# Nanobody design against a regulator of ribonuclease activity B domain

This site asks a binder to satisfy hydrophobic side chains, charges of both signs and the polar backbone of a strand, all close together. The target is a regulator of ribonuclease activity B domain-containing protein from Acidobacteriota. All structures and outcomes here come from comparing computed models of the complex, not from measurement.

Target sequence: MAEKKTLEDIISGHEARNASLRRVFLEKKVDLTEPRKIECHFWTWSPKDAAQLAESLKGRGFEILTQHPAAAAGDPARWNLEAAVRQSIELTMRPEFTDELVRLADSHGGLYDGWGTSV

Starting nanobody: QVQLQESGGGLVQAGGSLRLSCTASGRTSSINRMGWFRQAPGKEREFVATVILSIGLTDYADSVKGRFTISRDNAKNTVYLQMNSLKPEDTAVYYCAATRSLTGRTGEYADYWGQGTQVTVSS

Modelled complex:
């Protein structure tokens, strides 16, 4: 069946989704250069890993917004971690930003699951 | 937090249609994406459809493309799943899901889940 994705596969997926979203933002005339609150989303499978990832993110200038378990019945315990930084959409979509967060999350046994912002 | 409430499930004959609804309440301003997953007995939960609420960008599992349509009514904090040409293999519990991520992987994870609504398609 499906094998576990490599970090390179994960990074490529984020880049593809960023590219698709960028095109729609340009069509809708969203300003990609102005600083705004960017909320980055992470998953871990233990509260200890979530706490350690949160500390690493704080050291990189992120503000931790939420840490809570997933609510789905019957699923293994999952922890959502949301962290914010003030920067442009353009910076957020750069490959080096994606690479950094994917690898940081992985180093703590977690997963970077993209970003959001109000537009 | 956010609460999700599904409705609209039921029993329908193959070839029929159903429309599911999911209404979000609570701190809904942070939700960027809503969608539907389903789980048949003995199977893993699988992605069905999703929509980015602010821009209307949709995505579908291959198994439902052309038969199911997701739509949104942002004024009511509600998404709908119109299911046409239903097949017995569509039988499952359908779960509403919501996430704060715009760019997260579709079909793997969500921040909030509803309790599910049963859809049964008889032959």
């Amino acid at each position: 069946m499906a094998e576990k994705k490599t970090l390179e596969d994960i990074i490529s997926g984020h880049e593809a989704r960023n590219a698709s979203l960028r095109r729609v933002f340009l069509e809708k005339k969203v300003d990609l250069t102005e600083p705004r609150k960017i909320e980055c989303h992470f998953w871990t499978w233990s509260p200890k890993d979530a706490a350690q990832l949160a500390e690493s993110l704080k050291g990189r200038g992120f503000e931790i917004l939420t840490q809570h378990p997933a609510a789905a019945a019957g699923d293994p315990a999952r922890w959502n971690l949301e962290a914010a930084v003030r920067q442009s959409i353009e910076l957020t979509m750069r490959p080096e930003f994606t690479d950094e967060l994917v690898r940081l999350a992985d180093s703590h046994g977690g997963l970077y699951d993209g970003w959001g912002t109000s537009v | 937090q956010v609460q999700l409430q599904e409705s609209g499930g039921g029993l329908v004959q193959a070839g029929g249609s159903l429309r599911l609804s999911c209404t979000a309440s609570g701190r809904t301003s942070s939700i960027n994406r809503m969608g539907w997953f389903r789980q048949a007995p003995g199977k893993e939960r699988e992605f069905v459809a999703t929509v980015i609420l602010s821009i209307g960008l949709t995505d579908y599992a291959d198994s439902v493309k052309g038969r199911f349509t997701i739509s949104r009514d942002n004024a009511k904090n509600t998404v709908y799943l119109q299911m046409n040409s239903l097949k017995p293999e569509d039988t499952a519990v359908y779960y509403c899901a919501a996430t704060r991520s715009l760019t997260g992987r579709t079909g793997e994870y969500a921040d909030y889940w509803g309790q599910g609504t049963q859809v049964t398609v008889s032959s």

Numbering is sequential along each chain, with no antibody scheme. Each trial mutates the best design so far, the incumbent, and its mutations carry forward only if it becomes the new incumbent.

## The sheet face and the strand around target W115

Trial 1 makes D111E in CDR3, where the aspartate hydrogen-bonds to target N80. By the model, the variant is more likely to bind, and it becomes the incumbent. The glutamate rests against target W43 and N80, probably helped by its extra methylene.

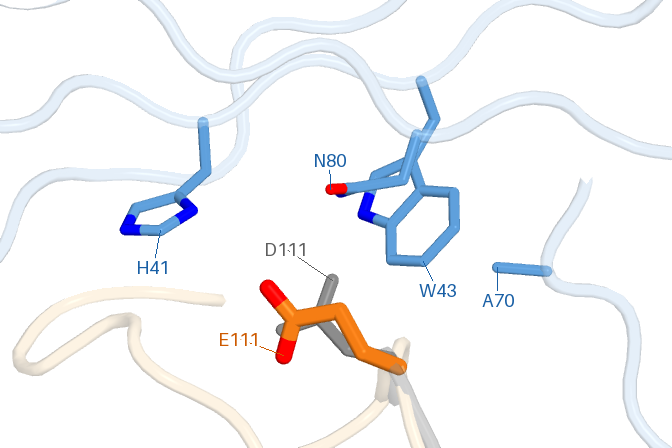
D111E beside target H41, W43 and N80, with the old side chain gray, the new one orange and target residues blue. These views use one predicted model apiece and draw its polar contacts as dashes; the text counts only contacts that most of the models share.

Trial 2 combines D59V+L102F+T103I. Binder D59 in CDR2 has no steady contact. In CDR3, L102 lies against target L21, W115 and G116 and pairs backbones with W115, while T103 hydrogen-bonds to target R17 and W115. Predicted binding becomes far less likely. No reliable pose emerges, so the cause cannot be assigned.

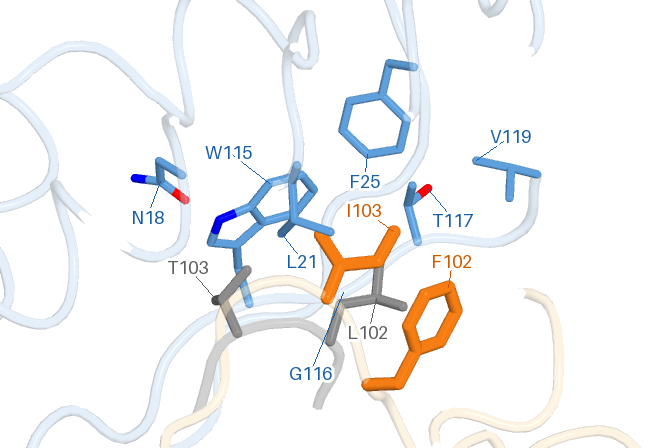
L102F and T103I among target L21, F25 and W115.

Trial 3 makes N32D in CDR1, at a residue that only grazes target G116 and T117. The model finds this design far less likely to bind. The aspartate grazes the same residues, and binder I55 loses target F25. These small changes do not explain so large a drop.

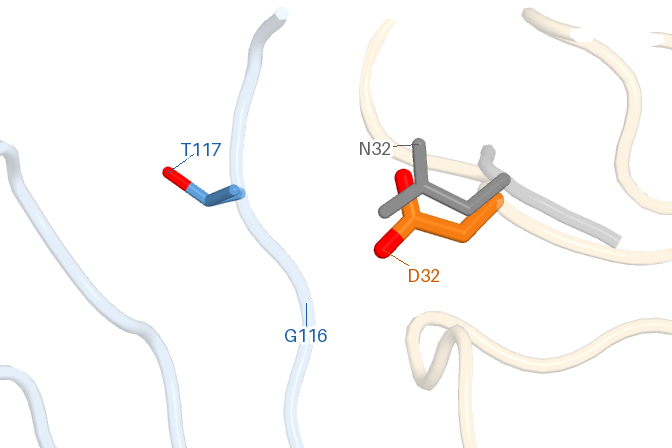
N32D next to target G116 and T117.

Trial 4, T103F, replaces the threonine that both touches and hydrogen-bonds to target W115. Binding is less likely in the model. The ring reaches target L21, F25, W115, T117 and V119, but the threonine's hydrogen bonds disappear and binder L102 loses target L21. Added hydrophobic contact apparently cannot repay those losses.

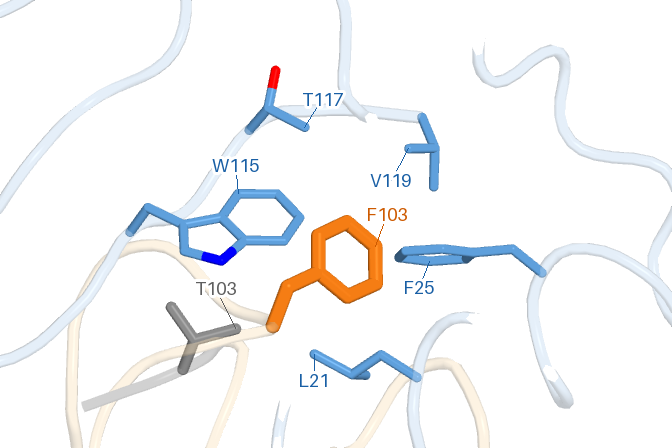
T103F among target L21, F25 and W115, with the old binder laid onto the new pose.

## Around target D113 and the neighboring helix

Trial 5 pairs S101N+L102F. The serine touches target H41 and hydrogen-bonds to the D113 backbone, and the leucine meets target L21 and W115. The predicted chance of binding is about unchanged. The asparagine adds hydrogen bonds to target D113 and W115, and the phenylalanine extends to target F25, T117 and V119. Binder E111, however, loses its packing against target W43 and N80, which may offset the gains.

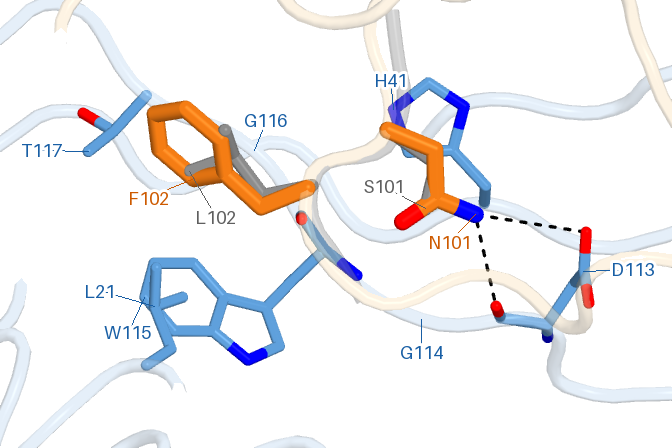
S101N and L102F with target L21, H41, D113 and W115.

Trial 6 makes G104R+R105D in CDR3. The glycine has only glancing contacts, while binder R105 lies against the like-charged target R17 and bonds through its backbone to target D113. The model rates the variant about as likely to bind. Binder R104 forms a salt bridge with target D113, and binder D105 with target K5, but E111 parts from target W43. The new ion pairs may barely repay the cost of shedding water.

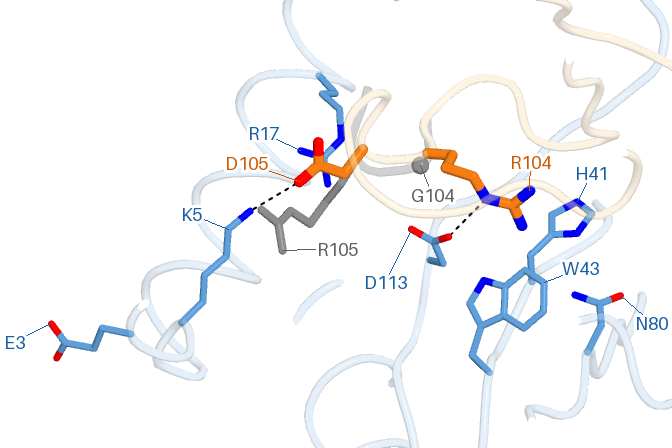
G104R and R105D near target K5, R17, W43 and D113.

Trial 7 combines I55L+S101A+T106A. Binder I55 in CDR2 contacts V24, F25 and K28 on a target helix, S101 bonds to the target D113 backbone, and T106 in CDR3 has no stable partner. This design is less likely to bind, by the model. The leucine misses target F25 and the alanine cannot make the serine's hydrogen bond. Either loss could contribute.

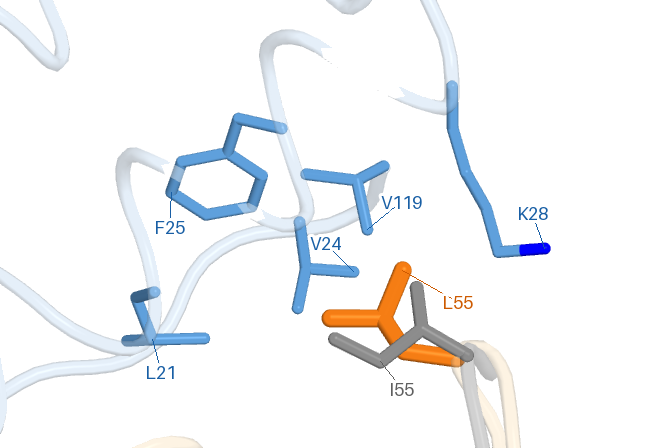
I55L against target V24, F25 and K28.

Trial 8, L102G+R105Y, replaces the leucine beside target L21 and W115 and the arginine beside target R17. The modelled likelihood of binding falls. The pose shifts, the tyrosine takes over backbone pairing with target W115, and binder S101 and T103 lose hydrogen bonds. Removing the leucine plausibly unseats the loop, though neither mutation is isolated.

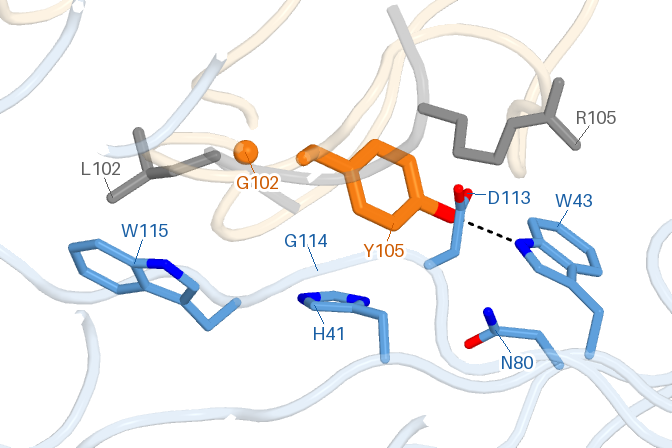
L102G and R105Y near target H41, D113 and W115, with the old binder laid onto the new pose.

## The aromatic patch and the interface rim

Trial 9 makes N32S+S54G+Y109D. Binder N32 skims target G116 and T117, and S54 in CDR2 skims target V119. Y109 in CDR3 nestles among target W43, W45, R78 and L111. The variant is far less likely to bind, according to the model, which cannot place it reliably. Trading an aromatic ring for a small charged group is a plausible cause, but the other mutations may contribute.

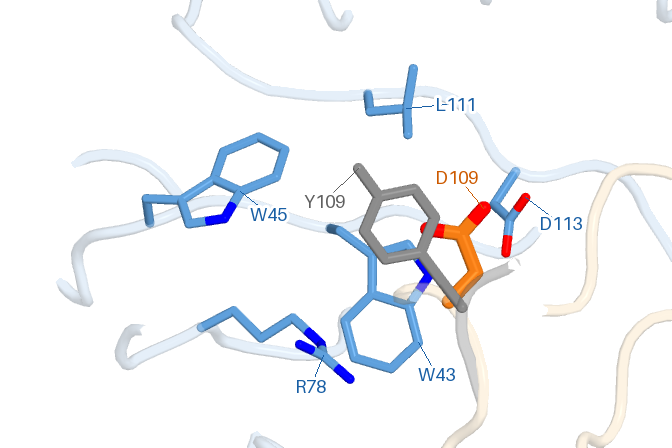
Y109D near target W43, W45, R78 and L111, with the variant laid onto the earlier design's pose.

Trial 10 makes T106D, at a position with no lasting target contact. Predicted binding is about as likely as before. The aspartate also finds no partner, which suggests that it faces solvent.

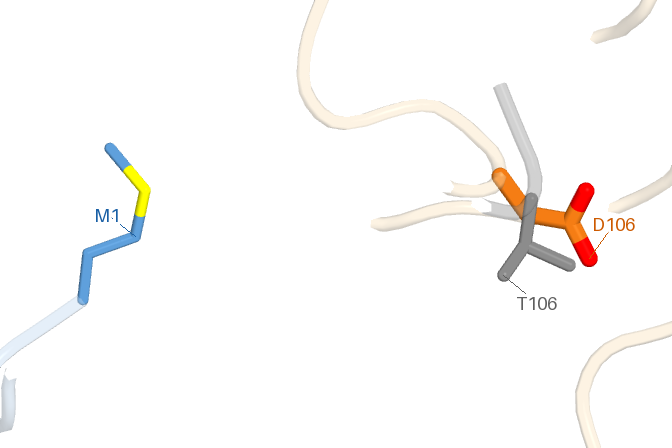
T106D with target M1.

Trial 11 combines R105Q+Y109S+E111Y. The arginine contacts target R17, the tyrosine covers the patch around target W43 and W45, and the glutamate touches target W43 and N80. By the model, binding is less likely. All the new residues make hydrogen bonds: Q105 to target R17, S109 to target D113, and Y111 to target N80 and E82. These may not compensate for the lost aromatic packing at binder position 109.

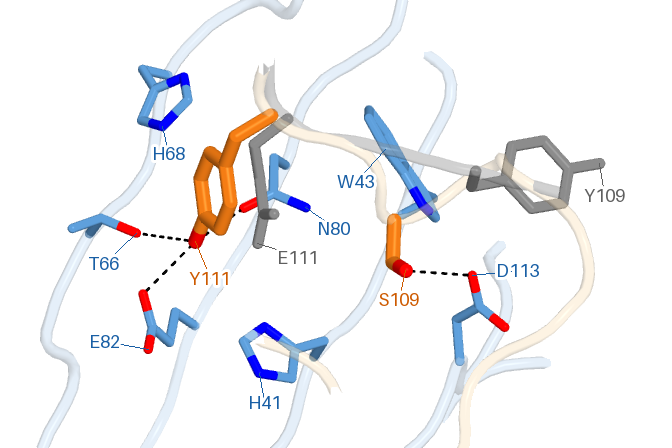
Y109S and E111Y with target H41, W43, N80, E82 and D113.

## The CDR3 loop between helix and strand

Trial 12, T103I, replaces the threonine whose hydroxyl bonds to target W115. The model judges it less likely to bind. Isoleucine keeps the backbone bond to target R17 and fits against target R17, N18, L21, G114 and W115, but it no longer hydrogen-bonds to W115. As with T103F, the missing hydroxyl seems to matter.

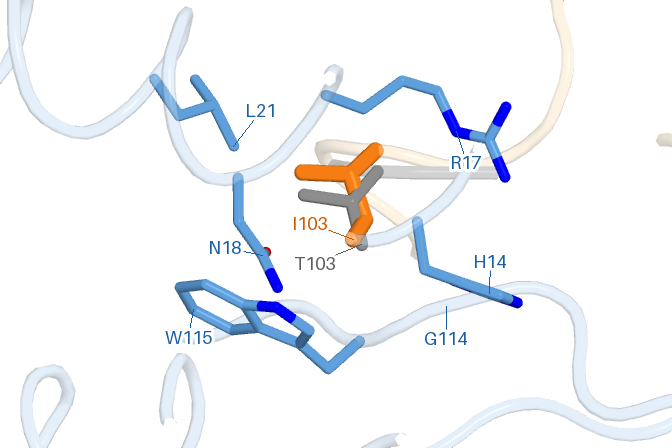
T103I among target R17, N18, L21 and W115.

Trial 13 makes L102F+G104P+R105S. The leucine contacts target L21, W115 and G116, the glycine brushes target R17, D113 and G114, and the arginine sits against target R17. This variant is more likely to bind in the model and becomes the incumbent. Binder F102 adds target F25 and T117, and the P104 backbone bonds to target R17. Binder S105 touches target L111 and hydrogen-bonds to target H14 and the Y112 backbone. Fuller packing, a stiffer loop and relief of charge repulsion may all help, but none is isolated.

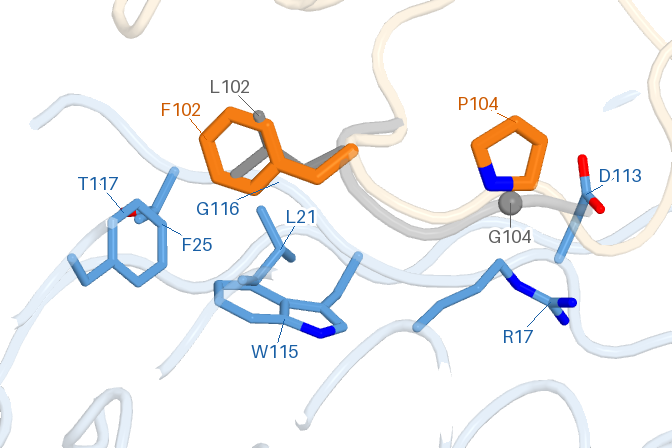
L102F and G104P with target R17, L21, F25 and W115.

Trial 14 pairs R100D+F102D in CDR3. The arginine lies on target H41, hydrogen-bonds to target T66 and N80, and forms a salt bridge with target E82. The phenylalanine sits among target L21, F25 and W115. Binding becomes far less likely by the model, and no dependable pose remains. In the earlier pose, one carboxylate would presumably face an acidic neighbor and the other a hydrophobic surface.

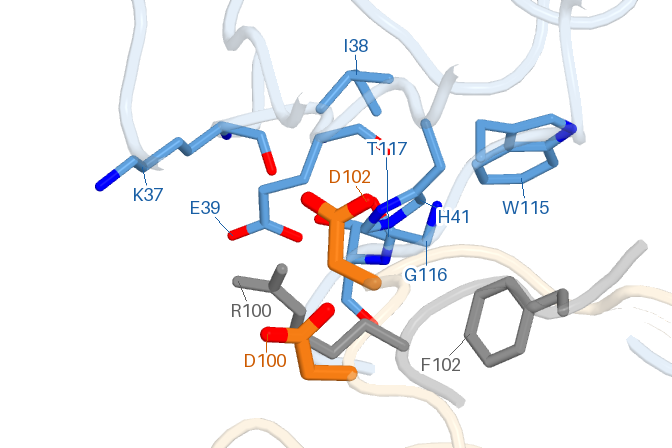
R100D and F102D near target E39, H41 and W115, with the variant laid onto the earlier design's pose.

Trial 15 makes T103S, where the threonine now touches target R17 and L21 and bonds to the W115 backbone. The prediction is that binding is less likely. Serine makes only faint contact, and binder S105 loses its bonds to target H14 and Y112. Together with T103F and T103I, this suggests that the position needs both threonine's hydroxyl and its methyl group.

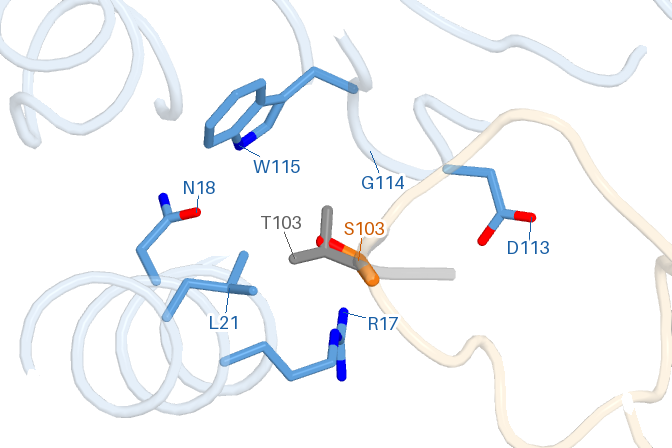
T103S beside target R17, L21 and W115.

## Along target D113 to T117

Trial 16 makes N32K+G107D. The asparagine lightly touches target G116 and T117, and the CDR3 glycine has no consistent contact. The model finds the variant more likely to bind, making it the incumbent. The lysine settles against target G116 and T117, while the aspartate stays free. Lysine's reach or charge may help, which would fit the drop with N32D, but a contribution from G107D cannot be excluded.

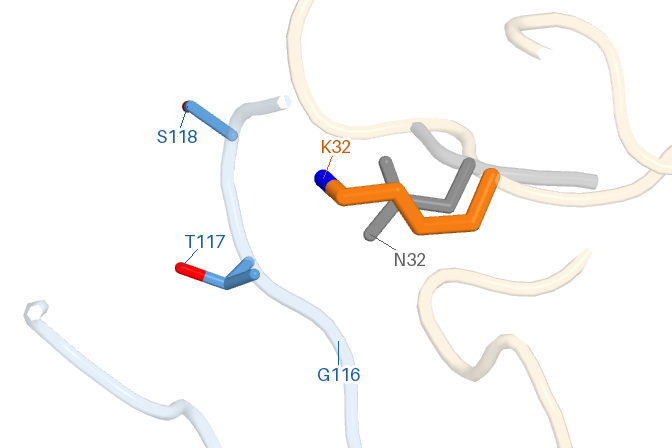
N32K beside target G116, T117 and S118.

Trial 17 combines S54L+S101W+E111V. Binder S54 grazes target V119, S101 bonds to the backbone of target D113 and W115, and E111 rests on target W43 and N80. By the model, the result is far less likely to bind. The tryptophan spreads across target H41, W43, N80 and D113 to W115, the valine retains only target N80, and the leucine makes little contact. Binder K32, L57 and T103 each lose an interaction, so the bulky ring may be displacing the surrounding loops.

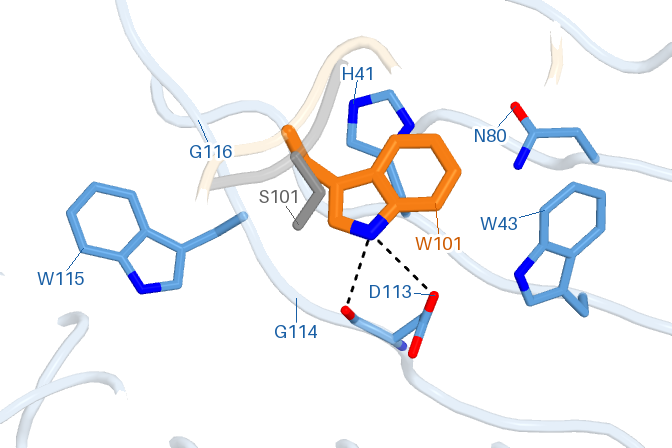
S101W among target H41, W43, N80, D113 and W115.

## The whole interface

The best design comes from trial 16 and carries N32K+L102F+G104P+R105S+G107D+D111E. Its predicted interface is confident, and by the model it is far more likely to bind than the starting nanobody.

Final nanobody: QVQLQESGGGLVQAGGSLRLSCTASGRTSSIKRMGWFRQAPGKEREFVATVILSIGLTDYADSVKGRFTISRDNAKNTVYLQMNSLKPEDTAVYYCAATRSFTPSTDEYAEYWGQGTQVTVSS

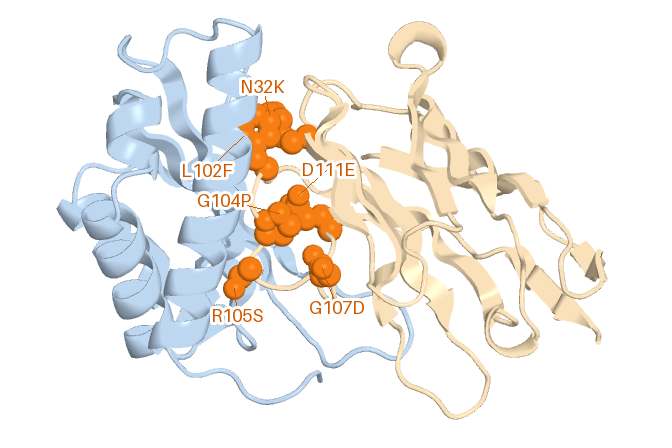
The final complex, with the target pale blue, the binder pale orange and side chains that differ from the start as orange spheres.

The predictions favor a CDR3 that hydrogen-bonds along target D113 to W115 and packs on either side of that strand. On the helix side, this means a large hydrophobic residue at binder position 102 and threonine at 103, with P104 and S105 favored as a set with F102. On the sheet, it means binder R100 facing target E82, a compact polar residue at 101, tyrosine at 109 against target W43 and W45, and glutamate in preference to aspartate at 111. Binder I55 and L57 cover the helix from CDR2, and K32, tested only with G107D, reaches target G116 and T117.

The model tolerates aspartate at the non-contacting binder positions 106 and 107, but disfavors it at 32 and in combinations that place it at 100, 102 or 109. It also disfavors every tested replacement of T103, and designs that shrink 102 or 109 or put tryptophan at 101. Extra contacts tend to bring no predicted gain when they cost the loop its existing hydrogen bonds and fit.